Client: A helical valine, ringed by binder side chains, sits in a largely hydrophobic patch of my target, a carboxymuconolactone decarboxylase family protein from Microbacteriaceae.

The target is: MEPVERLRRLAVDGEHSRSLAPRSLDGRSLALSRIAALIAVGGPEASFGSEVDAAISEGATAEEIVDVLAGVIPVAGMPRAVAAAPKLALALGYDDLLEAD

The starting minibinder, 76 residues long, is: SEDSEEKFMEIMMMMMNVLMEVGEEQFEANGPDSEEAEEEYEKFQENLEKELEKFKEKFKERREERKKRKEEEEEE

The two are predicted to dock like this:
Amino acid sequence: MEPVERLRRLAVDGEHSRSLAPRSLDGRSLALSRIAALIAVGGPEASFGSEVDAAISEGATAEEIVDVLAGVIPVAGMPRAVAAAPKLALALGYDDLLEAD
Amino acid sequence: SEDSEEKFMEIMMMMMNVLMEVGEEQFEANGPDSEEAEEEYEKFQENLEKELEKFKEKFKERREERKKRKEEEEEE
């Protein structure tokens, strides 16, 4: 069996297709993971905006992003999570959505 | 636009509620007799209030900028 056909069958049989993506995480999971990293390092507001936009484009919800904020607290610490909350809220609010009125 | 503003505040309040719940759970897990746990909980509450006030000020600024632009468009 050719390697391409084997990988294609894995994707059809419900396993992750590694030949179609360079990594096993889908784009939504990757974007959420990057948001978690930004929370942990205390990233700037603009970076939160970029990664939240990417997550939304991949189908993530605001509720899932709030879950990320809560879920990283044991790792990143409460002070980092508190500082990140307004940056995430602003990123989720989209200046473009407000202008679309 | 009013729907968008309500979603902003709803998201921020949702985040505040989540952080309050986790903060209370951590305080209870550390024991109410711990002086360090009480200090950390107080600092957490102060930081949370400060961040909420920062968000409210940024939100107010965006709302005033939008209102000003609409008034200028109508006067011309």

Consultant: That valine is target V82, which both binder helices reach. All structures and binding outcomes here are computed, not measured.

Client: Binder R66 lies against target L98 and forms a salt bridge with D101. Does R66A make predicted binding less effective?

Consultant: No, about equally effective, so the start remains the incumbent, our best design so far. Alanine only grazes target L97, suggesting the bridge is dispensable.

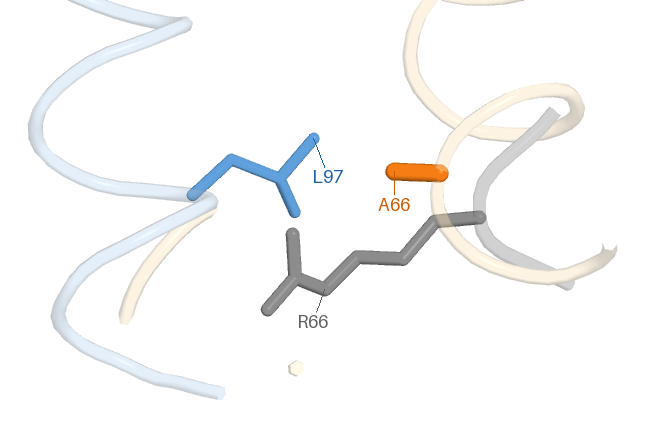
R66A near target L97, with the old binder overlaid on the new pose, the old side chain gray, the new orange and target residues blue. The close-ups each come from a single predicted structure, whose polar contacts are dashed; the description keeps to bonds found in a majority of the models.

Client: Binder N47 brushes target V82. True or false: N47Q weakens predicted binding.

Consultant: False, it strengthens, and N47Q is kept. Glutamine rests on target V82 and hydrogen-bonds to the P79 backbone, probably because its extra methylene supplies the reach.

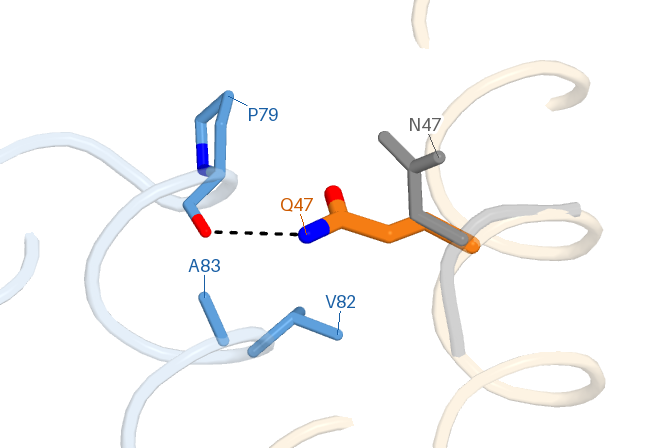
N47Q beside target P79, V82 and A83.

Client: Binder G23 grazes target M78. Does G23L retain, exceed or fall short of the incumbent's predicted binding?

Consultant: It falls far short, and no reliable complex emerges. There may be no room for leucine here.

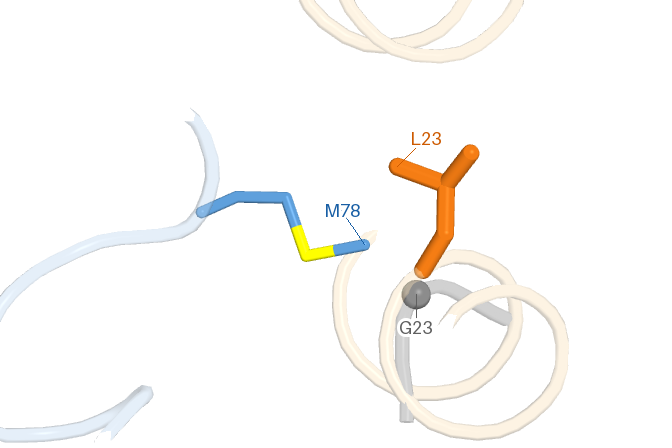
G23L beside target M78.

Client: Binder E5 has no lasting target contact. Does E5D make the modelled binder less effective?

Consultant: No, far more effective, and it joins the incumbent. Aspartate makes no lasting contact either, so the contacts don't explain the gain.

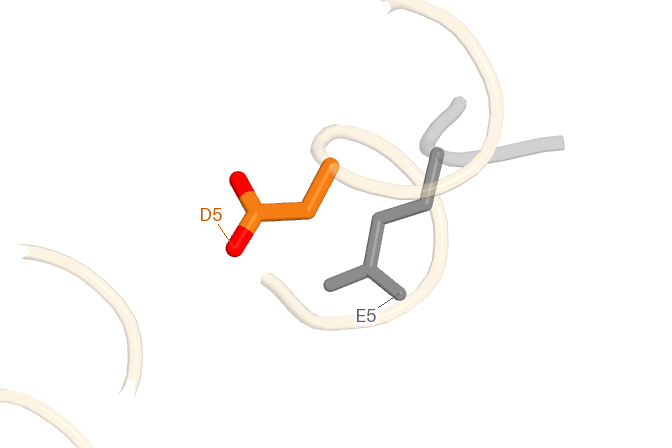
E5D, with no target residue near enough to draw.

Client: Binder M15 touches target V66, A85 and L88, while binder L19 touches target L69, A81 and V82. True or false: M15Q/L19M weakens predicted binding.

Consultant: True, greatly. The binder shifts, glutamine hydrogen-bonds to the target's A85 backbone, and the new methionine also reaches target I73 and M78. A polar amide may be costly in this greasy patch, but either substitution could be responsible.

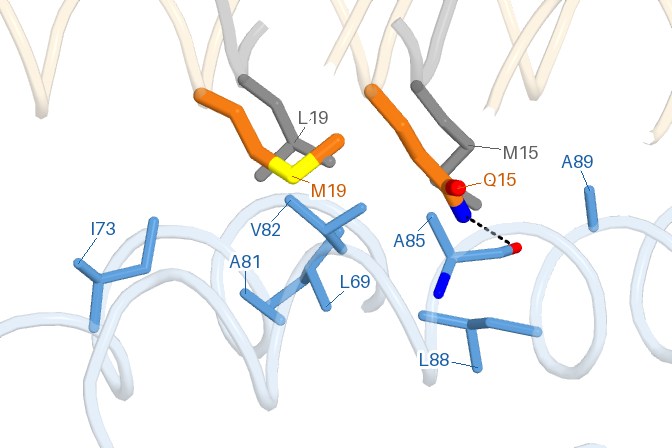
M15Q/L19M among target L69, I73, V82, A85 and L88.

Client: Binder K7 meets target D96, and binder F8 meets target L90, G93, Y94 and L97. How does K7E/F8W compare with the incumbent?

Consultant: Its predicted binding falls short. Glutamate touches target Y94 and tryptophan hydrogen-bonds to the A89 backbone, but binder K58 and F59 lose target L90. The larger ring may crowd them, or the reversed charge may suit acidic target D96 poorly.

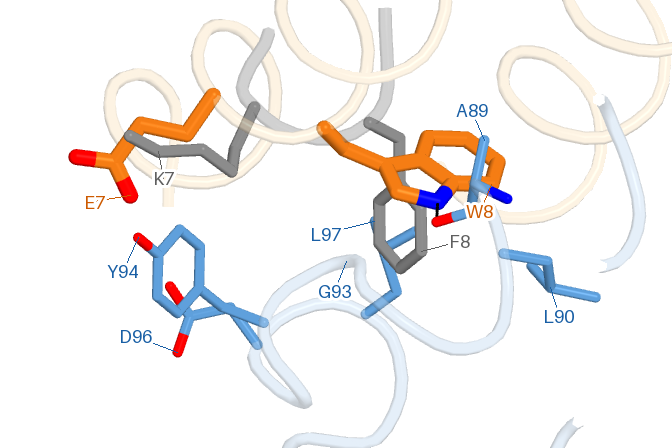
K7E/F8W near target A89, L90, Y94 and D96.

Client: Binder V22 sits against target I73 and M78. Is V22I expected to be less effective?

Consultant: No, about equally effective, so valine stays. Isoleucine adds target A70, and binder R62 gains a hydrogen bond to target Y94. The extra carbon seems to fit without helping.

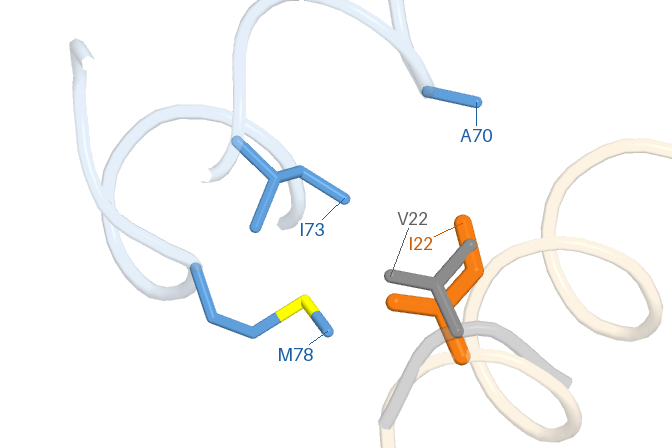
V22I beside target A70, I73 and M78.

Client: Binder E51 lies across target V82 and P86. True or false: E51G weakens predicted binding.

Consultant: True, severely, leaving no dependable pose. Glycine removes the side chain that covered them and may also loosen the helix.

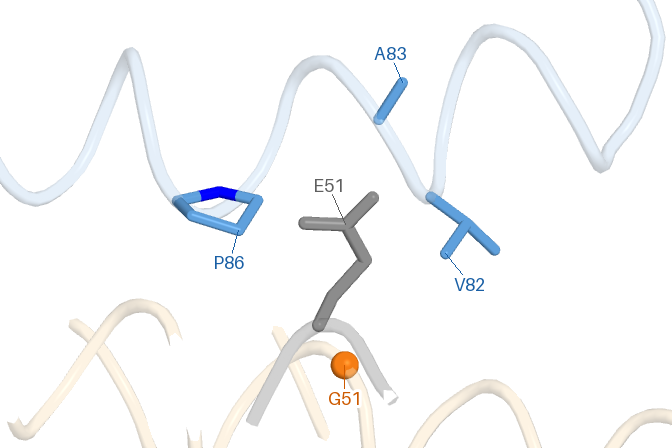
E51G near target V82, A83 and P86.

Client: Binder L19 touches target L69, A81 and V82, and binder L48 shares that valine. Does L19M/L48M retain the incumbent's predicted binding?

Consultant: It falls far short, with no convincing placement. Flexible methionines may fit less snugly than leucines. Both designs containing L19M fare badly, though neither isolates it.

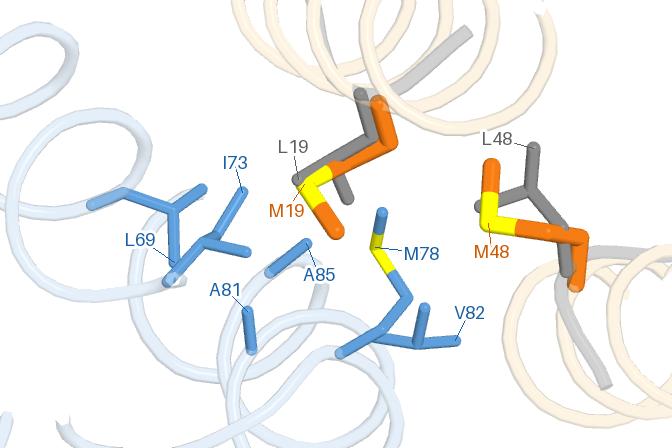
L19M/L48M around target L69, M78, A81 and V82.

Client: Binder F44 covers target M78 and V82. Does F44L make modelled binding less effective?

Consultant: Yes, far less. Leucine keeps only target M78, and binder Q47 stops packing against target P79. The ring's breadth seems necessary to span this surface.

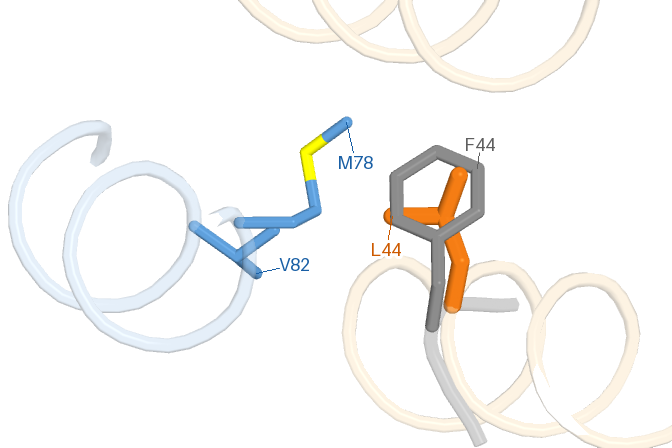
F44L beside target M78 and V82.

Client: Back to binder E51, over target V82 and P86. True or false: E51D weakens predicted binding.

Consultant: True, drastically, again without a trustworthy pose. Aspartate keeps the charge, so together with glycine it points to glutamate's length, or its greater preference for helices.

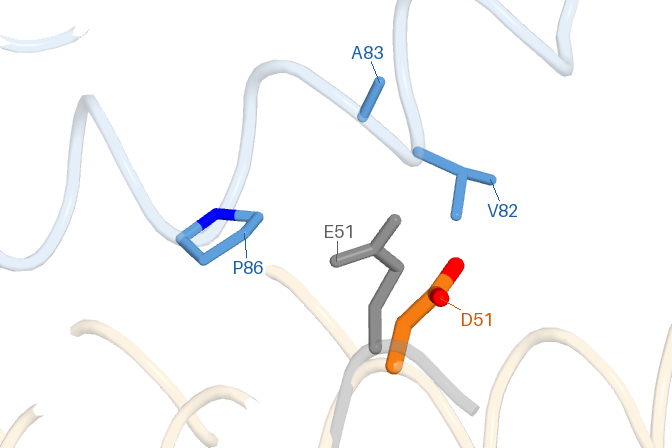
E51D near target V82, A83 and P86.

Client: Binder F8 contacts target L90, G93, Y94 and L97, and binder F59 also meets target L90. Where does F8A/F59V stand against the incumbent?

Consultant: It exceeds it in predicted binding, and both substitutions are kept. Alanine touches target Y94, while valine only skims L90 and Y94. Binder S4 now rests on target Y94 and hydrogen-bonds to target E99, and binder D5 hydrogen-bonds to that tyrosine. Less bulk may let the tyrosine settle in, though neither substitution can be credited alone.

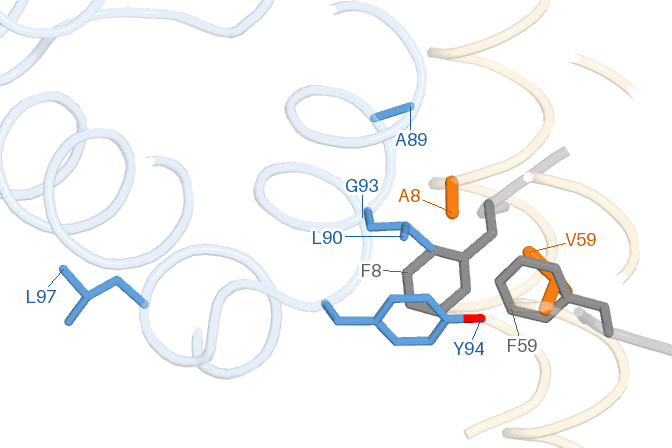
F8A/F59V near target L90, G93, Y94 and L97.

Client: Binder K7 now touches target G93. Does K7R make predicted binding less effective?

Consultant: No, about equally effective, so lysine stays. Arginine hydrogen-bonds to the backbone of target G93 and L98, perhaps offset by binder S4 losing its bond to target E99.

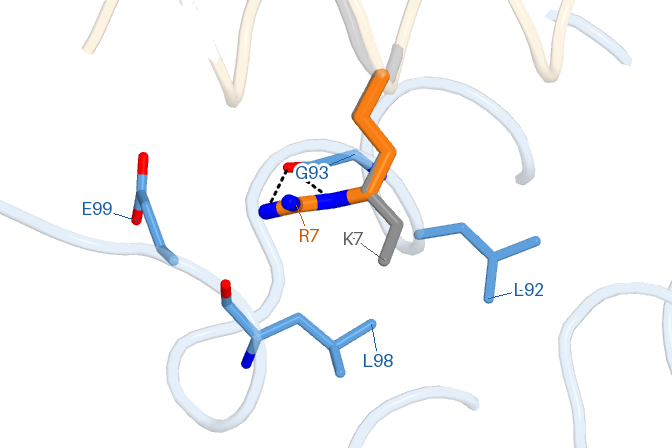
K7R near target L92, G93, L98 and E99.

Client: Binder R62 leans on target Y94, and binder E74 has no stable target contact. True or false: R62H/E74G weakens predicted binding.

Consultant: False; it barely shifts, and the incumbent stands. Histidine still meets the tyrosine and glycine makes no stable contact, so the interface probably changes little.

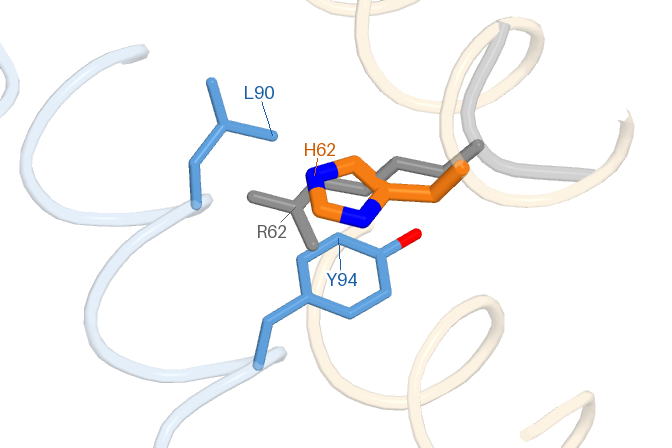
R62H beside target L90 and Y94.

Client: Binder M15 nestles among target V66, L69, A85 and L88. Does M15I retain, exceed or fall short of the incumbent's predicted binding?

Consultant: It retains it, without displacing methionine. Isoleucine trades target L69 for A89, and binder L19 also loses target L69. The position apparently accepts another hydrophobic shape.

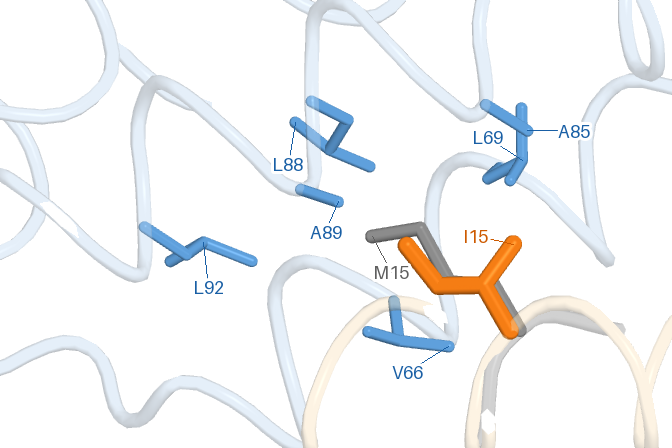
M15I among target V66, L69, A85, L88 and A89.

Client: Binder F55 covers target P86, A89 and L90. Is F55R expected to bind less effectively?

Consultant: Yes, far less. Arginine hydrogen-bonds to the target's P86 backbone and keeps L90, but loses A89, while binder K58 comes off target L90. A charged group is probably a poor replacement for a ring on this nonpolar surface.

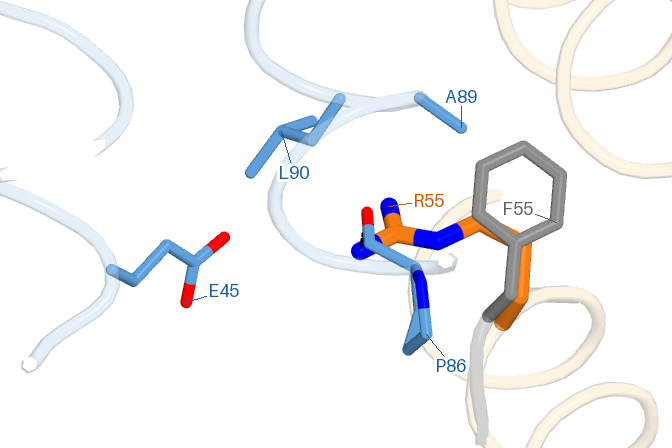
F55R near target E45, P86, A89 and L90.

Client: Binder K7 touches target G93, and binder R62 touches target Y94. True or false: K7R/R62H weakens predicted binding.

Consultant: False; it hardly moves, and neither is kept. Arginine hydrogen-bonds to the backbone of target L92, G93 and L98, and histidine keeps Y94. Those bonds may merely replace bonds to water.

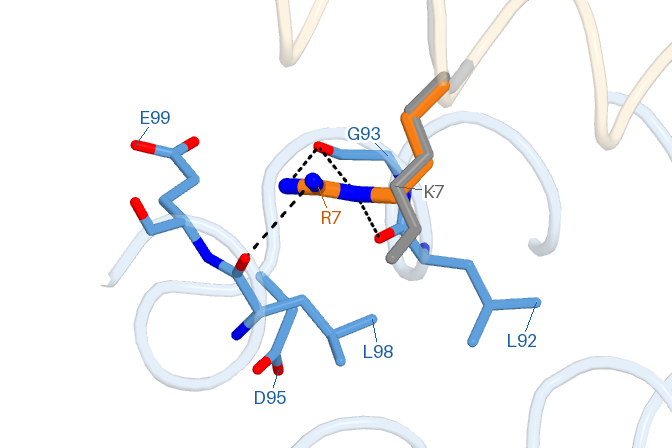
K7R near target L92, G93, D95 and L98.

Client: Which design is best overall?

Consultant: The one carrying E5D/F8A/N47Q/F59V, predicted to bind far better than the start, with a confidently modelled interface.

Its sequence is: SEDSDEKAMEIMMMMMNVLMEVGEEQFEANGPDSEEAEEEYEKFQEQLEKELEKFKEKVKERREERKKRKEEEEEE

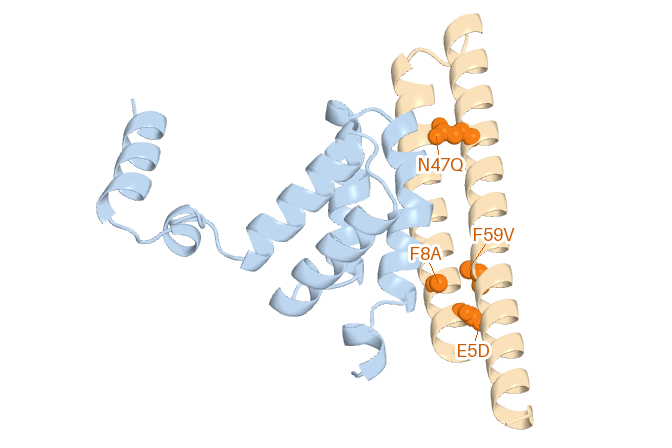
The whole final complex, with the target pale blue, the binder pale orange and side chains that differ from the start as orange spheres.

Client: What does this target want from a binder?

Consultant: The predictions favor a hydrophobic face on the binder's first helix, built from I11, M12, M14, M15, V18, L19 and V22, with isoleucine tolerated at 15 or 22. On the second helix they favor aromatic F44 over target M78 and V82, and aromatic F55 over target P86, A89 and L90. Between those rings, reach seems to matter: glutamine at 47 for the target's P79 backbone, and glutamate at 51 across target V82 and P86. Near target Y94, they favor aspartate at binder position 5 and smaller side chains at 8 and 59 together.

They disfavor leucine at binder position 23 or 44, shortening 51, and arginine at 55. The pairs M15Q/L19M, L19M/L48M and K7E/F8W are also best avoided. Extra hydrogen bonds alone do not reliably improve predicted binding, so preserve the packing around target V82 and P86 first.